User: The target is a MarR family protein from Roseomonas, possibly just one domain of it. Where does the starting nanobody sit on it?

Target: MTVENLMVLLKVAQNPDIRQSDLAKDMEMSPSVSSRNIAELSEVKLHGQPGLGFLDSRPDIMDRRHKQLSLTKDGEKFVSRLEAVVD

Starting nanobody: QVQLVESGGGLVQAGGSLRLACIASGRTSDIKEIAWFRQAPGKEREFVAAIRWITDRTYYGESVKGRFTISRDNAKNTVYLQMNRLKPEDTAVYFCAAAGDDSDGSSVDDYYQFWGQGTQVTVSS

Computed backbone of the complex, before any changes:
């Protein structure tokens, strides 16, 4: 897990259902960098390889051009444990 | 494998209320979201409401926002749709649907993997 992965994960934790495009814009990431980080944090990477399983996507039912990101169960647990350590 | 059973449908006068229930069984630990959809004759299936399993975050279709409330009971296996101020336009077959832990966000049909049989709601004028 990279520092960039962690920063993306925490951004999604603070902004549930953030659009993938808005995440990239907010983090000042190119589309390719954004997509790579999201794939690495998801359950399945490109070409079916396993990822970390901390991010989940859902379709924007009102606008199919967009996907929304949120944490999985494992992602929520991971972030909660980080917050406990920092305190 | 997840099974979903809807209940609570029926006939109600305009302005009235109904409460639908979606009872989940099987591998319910694999559920990450439950949603309600509806389909009237001759129309496309329409999103009504959804609730995320862990966070209880809710989502509503524009045509029902402010009138319908989705909730989950403490047992975690039942999701309710409270439908208030019902209109004849709300007449439809209502389906509950579930997204499993392994579903992806590619499309509605790929995301919602499990579907109930549907329950009829009829709102008379």
């Amino acid at each position: 897990m990279t520092v960039e992965n962690l920063m993306v994960l925490l951004k999604v934790a603070q902004n549930p259902d953030i659009r993938q495009s808005d995440l990239a814009k907010d983090m000042e990431m190119s589309p390719s960098v954004s997509s790579r980080n999201i794939a690495e944090l998801s359950e399945v990477k490109l070409h079916g390889q396993p990822g970390l399983g901390f991010l989940d996507s859902r379709p924007d039912i009102m606008d199919r051009r967009h996907k929304q990101l949120s944490l999985t169960k494992d992602g929520e647990k991971f972030v909660s444990r980080l917050e406990a350590v920092v305190d | 494998q997840v099974q979903l059973v809807e209940s609570g449908g029926g006939l109600v006068q305009a302005g009235g209320s109904l409460r639908l229930a979606c009872i989940a069984s099987g591998r319910t630990s694999d559920i990450k979201e439950i949603a309600w959809f509806r389909q009237a004759p001759g129309k496309e299936r329409e999103f009504v409401a959804a609730i995320r399993w862990i966070t209880d975050r809710t989502y509503y279709g524009e045509s029902v926002k402010g009138r319908f409330t989705i909730s989950r009971d403490n047992a975690k296996n039942t999701v309710y749709l409270q439908m208030n101020r019902l209109k004849p336009e709300d007449t439809a077959v209502y389906f509950c649907a579930a997204a499993g832990d392994d579903s992806d966000g590619s499309s509605v049909d790929d995301y919602y993997q499990f579907w109930g049989q549907g329950t009829q709601v009829t709102v008379s004028s």

Expert: The site centers on the target's strand residues D56, S57, R58 and P59, with D17 and S70 nearby, I61 in a loop and K73 in a helix. Numbering is sequential along each chain, without an antibody scheme. All structures and outcomes here come from a prediction model, not measurement, and real binding may differ.

The binder's K32 and R52 form salt bridges with target D56, its E33 with R58, and its R57 with D17. Binder Y59 and Y111 both lie against target R58. This design is the first baseline, and any variant that improves on the baseline replaces it.

User: What does I54L+T55V+G105S do to the binder?

Expert: It is expected to help, and becomes the baseline. In CDR3, G105 offers target S57 only a backbone hydrogen bond, whereas S105 both hydrogen bonds to S57 and nestles against S57 and R58. In CDR2, T55 only grazes target E76, while V55 rests on K73 and E76, though L54 touches K73 less than I54 does. Binder V108 also gains contact with target P59. Closer packing may explain the gain, but no single change can be credited.

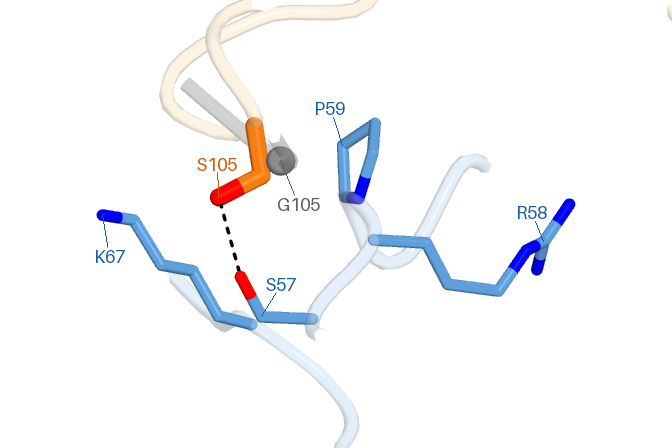
Binder G105S beside target S57, R58, P59 and K67, with the old side chain gray, the new one orange and target residues blue. Each close-up shows one of several predicted models, with close polar atoms joined by dashes; the discussion ignores those that don't recur across predictions.

User: How about Y59F in CDR2?

Expert: That should hurt, so Y59 stays. Phenylalanine still lies against target D17 and R58, but lacks the hydroxyl that hydrogen bonds to D17. Binder R52 gains a salt bridge to D17, while V55 loses target K73 and V108 loses P59. The ring alone seems insufficient.

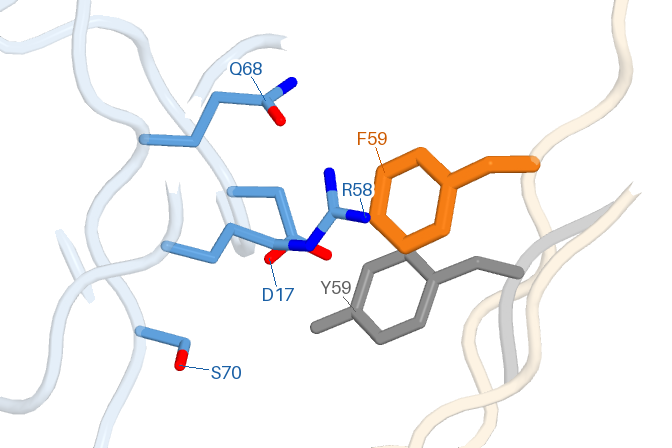
Y59F with target D17, R58, Q68 and S70.

User: And D101K in CDR3?

Expert: This change is expected to help and is carried forward. Both side chains merely brush target E43, although binder R52 gains a hydrogen bond to the backbone of target L71. Replacing a negative charge with a positive one near a glutamate may be favorable, but the direct contacts do not explain the gain.

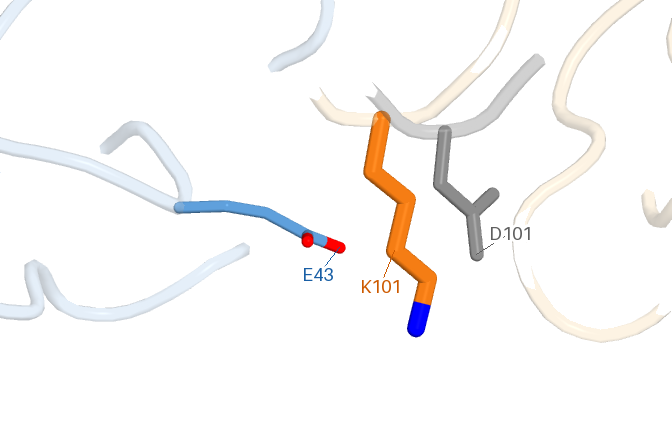
D101K with target E43.

User: What happens with K32Y+Y111I?

Expert: The prediction is that it hurts badly, and the model cannot place the binder reliably. In the baseline, K32 in CDR1 forms a salt bridge with target D56 and hydrogen bonds to the S57 backbone, while Y111 in CDR3 covers R58 and P59. Tyrosine lacks lysine's charge and isoleucine lacks the broad ring, so either loss could be responsible.

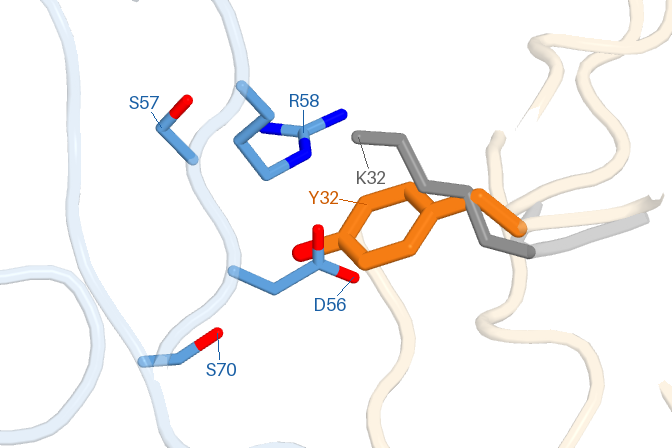
K32Y, laid onto the baseline's pose, with target D56, S57, R58 and S70.

User: What about K32N+E33W, both in CDR1?

Expert: Expect it to hurt greatly, with no dependable arrangement of the complex. Binder K32 and E33 are oppositely charged neighbors that match target D56 and R58. Asparagine and tryptophan can form neither salt bridge, and tryptophan adds considerable bulk. Their separate effects are unknown.

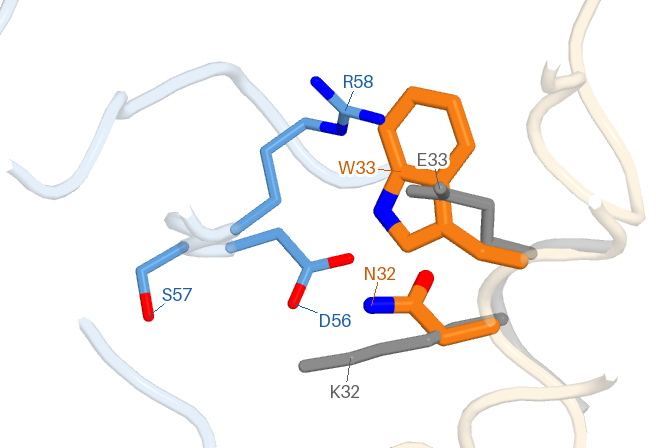
K32N+E33W, overlaid on the baseline's pose, with target D56, S57 and R58.

User: How does Y59F+K101R+Y111I fare?

Expert: It is expected to hurt severely, leaving the binder's position uncertain. The variant removes the hydroxyl that meets target D17 and the ring that covers R58 and P59. K101R keeps its charge near target E43 and looks the mildest change, though it is not tested alone.

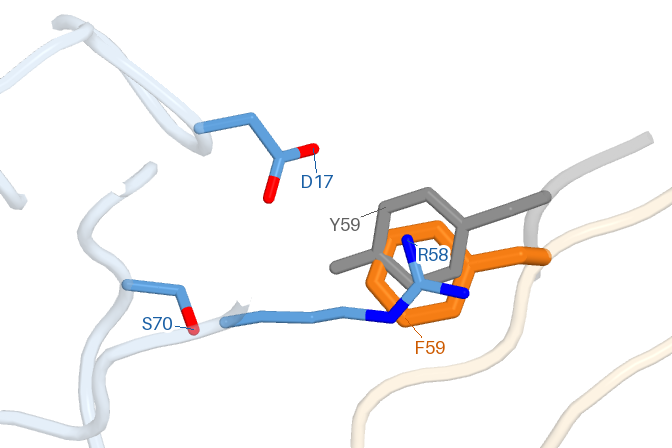
Y59F with target D17, R58 and S70.

User: And E33D+L54R?

Expert: This pair should hurt a great deal, and no trustworthy complex emerges. Aspartate keeps the charge of binder E33 but is one carbon shorter, so it may not reach target R58. Binder L54 rests against target K73 in this baseline, and arginine would bring a like charge there. Either explanation is plausible.

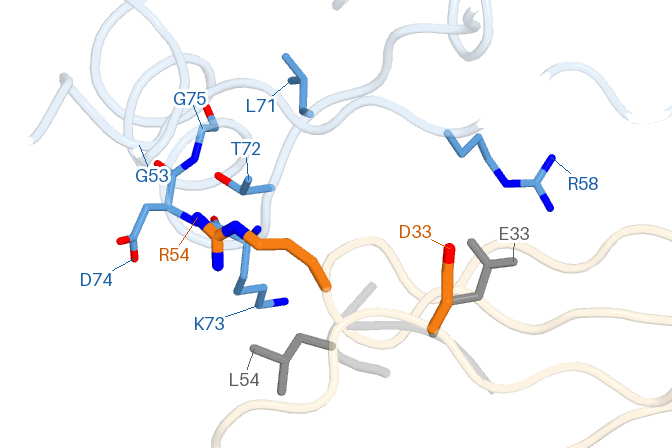
L54R+E33D, laid onto the baseline's pose, with target residues including R58, T72, K73 and D74.

User: What does Y111Q do alone?

Expert: Even alone, it is expected to hurt heavily, and the model no longer settles on a placement. Tyrosine presents a flat face to target R58 and P59, and aromatic rings pair well with both arginine and proline. Flexible, polar glutamine offers no such face. This isolates binder Y111 as important to the predicted interface.

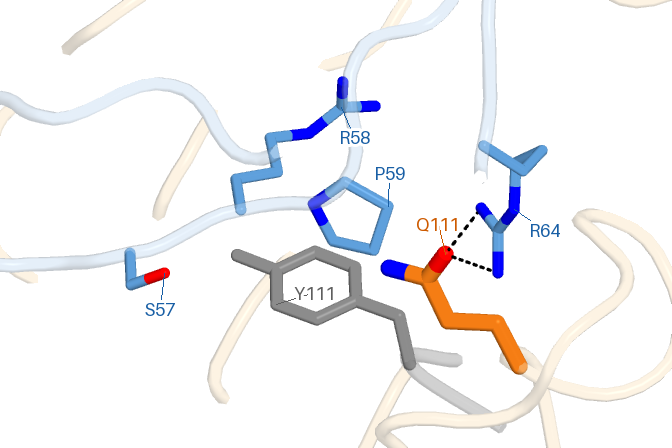
Y111Q with target S57, R58, P59 and R64.

User: What about V55K+Y59R in CDR2?

Expert: Together they should hurt sharply, with no reliable docking. Binder V55 sits against target K73 and E76, where lysine would meet both a like and an opposite charge. Arginine at binder position 59 might pair with target D17, but it gives up the tyrosine ring and puts positive charge near R58.

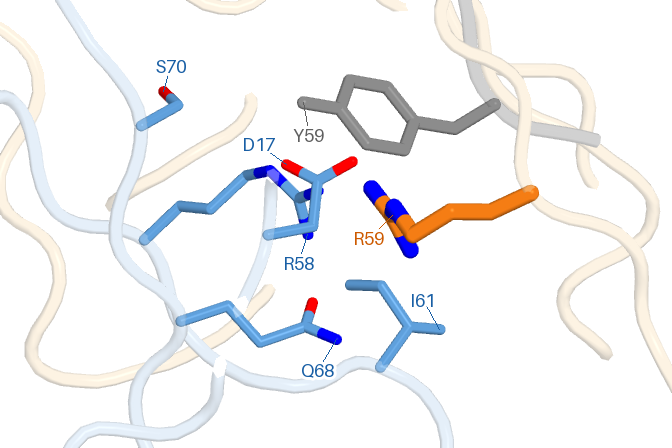
Y59R with target D17, R58, I61, Q68 and S70.

User: And Y59L+K101E?

Expert: It is expected to hurt a lot, although a complex is still modelled. L59 keeps contact with target R58 but loses D17 entirely, and E101 puts negative charge near target E43. Binder R52 gives up its bond to the L71 backbone and pairs with D17, coming close to the like-charged R58. Binder K32 and V55 also lose some packing. Both changes could contribute.

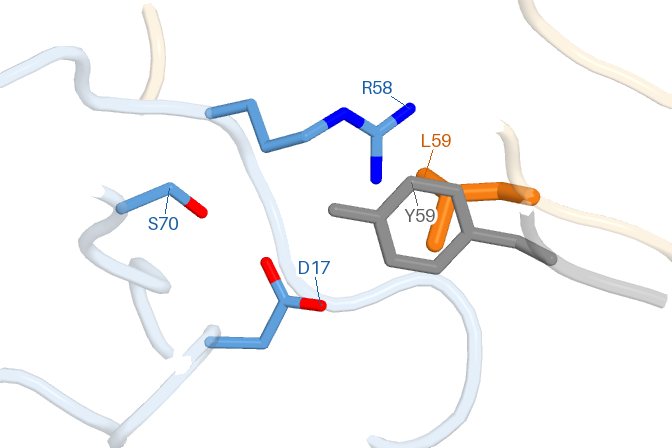
Y59L with target D17, R58 and S70.

User: How about E33D+R52G+Y111Q?

Expert: The model expects this to hurt severely and finds no convincing placement. Glycine removes the CDR2 side chain that forms a salt bridge with target D56 and hydrogen bonds to S70 and the L71 backbone. E33D shortens a partner of target R58. Since Y111Q is very damaging alone, little can be learned about the other two.

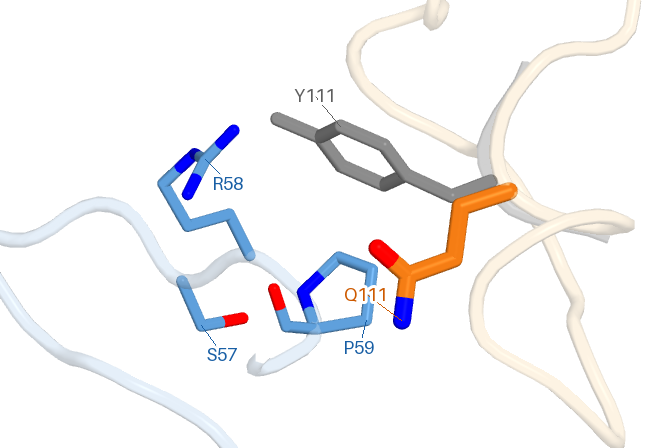
Y111Q, overlaid on the baseline's pose, with target S57, R58 and P59.

User: What is the outlook for R52S+L54E+Y111W?

Expert: It should hurt markedly, with the binding arrangement unresolved. Serine is too short and uncharged to replace arginine at target D56. Glutamate could in principle pair with target K73, and tryptophan keeps an aromatic face for R58 and P59, though a larger one. Whatever those two offer, it does not rescue the combination.

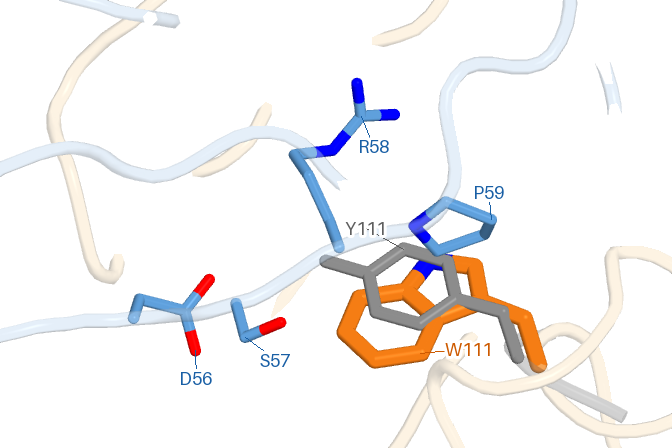
Y111W with target D56, S57, R58 and P59.

User: And R52K+W53R in CDR2?

Expert: This pair is expected to help, and it becomes the baseline. K52 keeps the salt bridge to target D56 and the hydrogen bond to S70, but not the bond to the L71 backbone. Neither W53 nor R53 touches the target consistently, and binder R57 loses contact with target P16. The contacts therefore do not explain the gain, though they show that lysine can fill position 52.

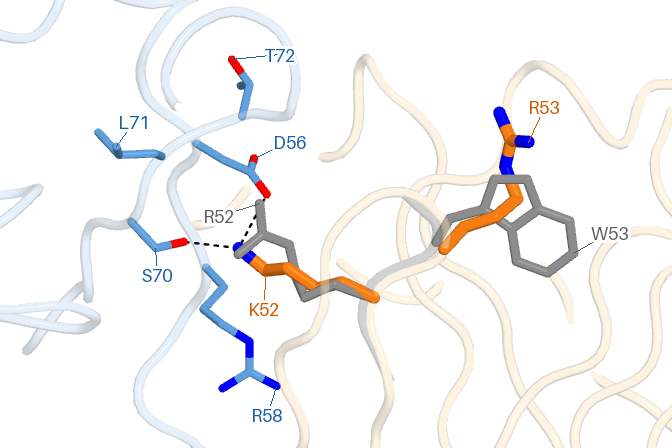
R52K+W53R with target D56, R58, S70, L71 and T72.

User: What does Y59R do by itself?

Expert: It is expected to hurt badly, and the binder can no longer be placed with confidence. Tyrosine hydrogen bonds to target D17 while lying against both D17 and R58. Arginine could attract the first but would repel the second, which may be why a neutral, polar ring suits this spot.

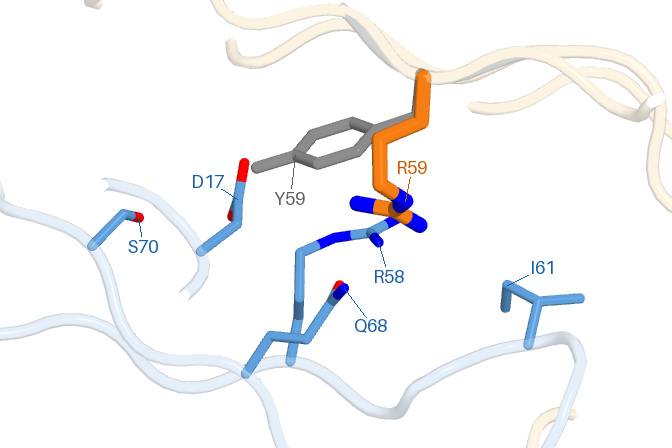
Y59R, laid onto the baseline's pose, with target D17, R58, I61, Q68 and S70.

User: How about A50E+K52H?

Expert: These CDR2 changes should hurt greatly, giving no dependable complex. Binder A50 only skims target R58, and glutamate might pair with it but needs more room. Histidine is shorter than lysine and mostly neutral, so it probably cannot maintain the links to target D56 and S70. The two effects cannot be separated.

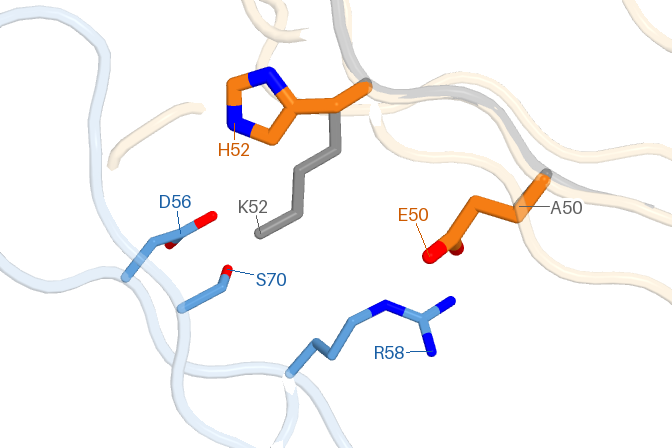
K52H+A50E, overlaid on the baseline's pose, with target D56, R58 and S70.

User: And E33L+S105P?

Expert: Expect it to hurt heavily, with the binder's placement in doubt. Leucine cannot form the salt bridge that E33 makes with target R58. Binder S105 hydrogen bonds to target S57 and fits against S57 and R58, whereas proline has no hydroxyl or backbone NH and may reshape CDR3.

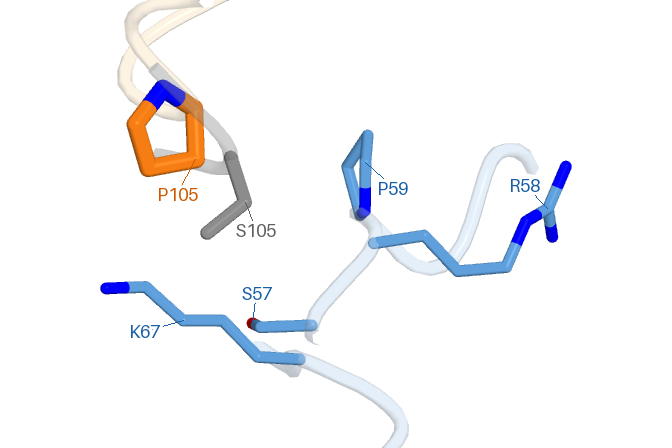
S105P, laid onto the baseline's pose, with target S57, R58, P59 and K67.

User: What does Y59F do on the current baseline?

Expert: Here it is expected to hurt a great deal, more than it does earlier. The ring still lies against target D17 and R58, and the only contact lost is the hydrogen bond to D17. That points again to the hydroxyl, though the contacts do not explain the larger penalty.

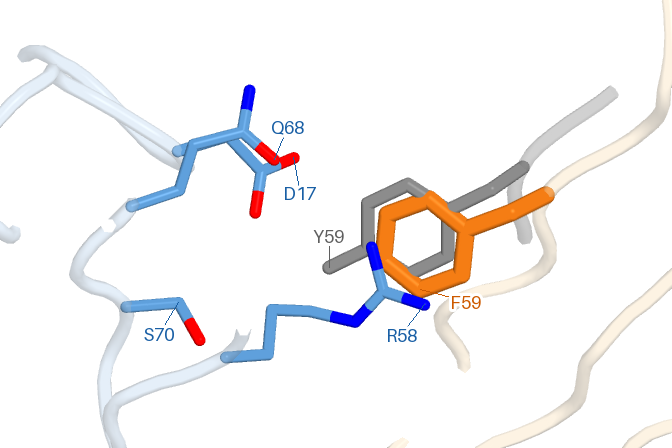
Y59F with target D17, R58, Q68 and S70.

User: What about Y59F+V108L?

Expert: This too should hurt severely. In CDR3, V108 touches target P59 and I61, and the longer leucine also reaches R64. F59 keeps R58 but loses all contact with D17. The added reach does not make up for Y59F, and the effect of V108L alone is unknown.

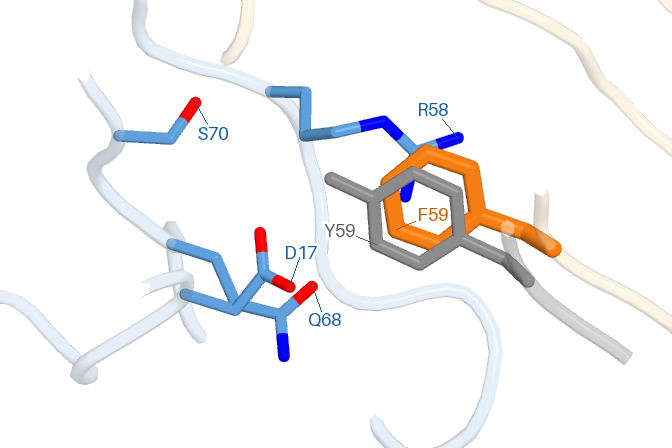
Y59F with target D17, R58, Q68 and S70.

User: And R57Y+Y59K in CDR2?

Expert: It is expected to hurt, so the baseline stays. The two positions roughly trade roles. Y57 replaces arginine's salt bridge to target D17 with hydrogen bonds and packing against D17 and R58. K59 takes up a salt bridge to D17 and hydrogen bonds to Q68, but sits near the like-charged R58. Binder V55 also gains target T72. The relocated tyrosine may compensate in part, yet the new contacts do not add up to a better design.

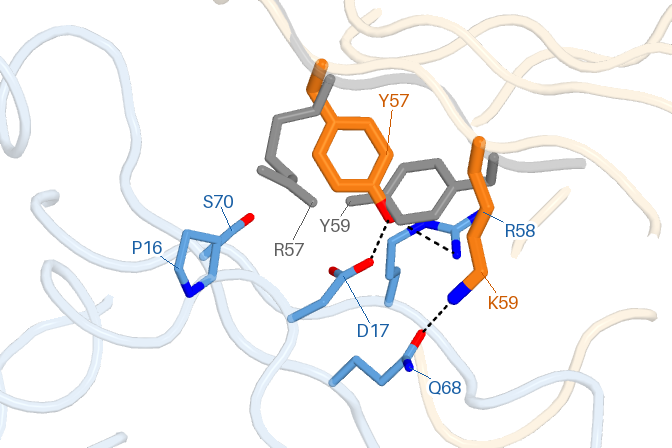
Y59K+R57Y with target P16, D17, R58, Q68 and S70.

User: Which design comes out best overall?

Expert: The one carrying R52K+W53R+I54L+T55V+D101K+G105S. These changes together are expected to help greatly relative to the start, although the predicted interface is only moderately confident.

Final nanobody: QVQLVESGGGLVQAGGSLRLACIASGRTSDIKEIAWFRQAPGKEREFVAAIKRLVDRTYYGESVKGRFTISRDNAKNTVYLQMNRLKPEDTAVYFCAAAGKDSDSSSVDDYYQFWGQGTQVTVSS

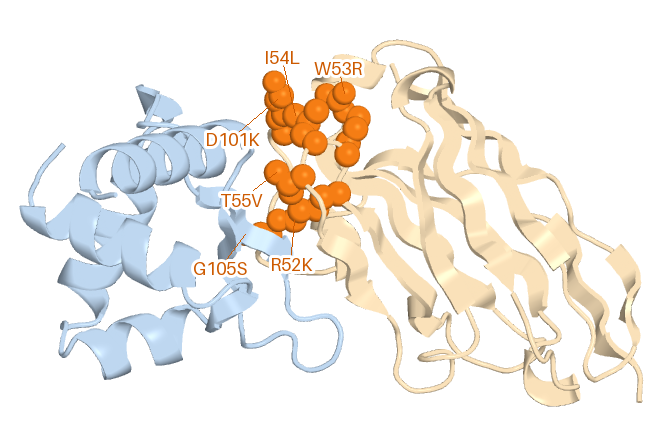
The whole final complex, with the target pale blue, the binder pale orange and the side chains that differ from the start as orange spheres.

User: So what does this target want from a binder?

Expert: The predictions favor two tyrosines around target R58: binder Y59, whose hydroxyl reaches D17, and Y111, whose ring also covers P59. Single changes support both, making them the firmest lessons.

They also favor matched charges, with lysine at binder position 32 and lysine or arginine at 52 facing target D56, glutamate at 33 facing R58, and arginine at 57 facing D17. That evidence comes from combined changes and is less certain. Lysine is preferred to aspartate at 101, near target E43. At the edges, the best design has nonpolar L54 and V55 against the target's K73 helix, a small polar S105 at S57, and V108 and framework F47 at I61, while Y112 adds a hydrogen bond to R58.

The predictions argue against replacing either key tyrosine, shortening or neutralizing the salt bridge partners, putting positive charge beside target R58, and accepting extra contacts at the cost of these core ones.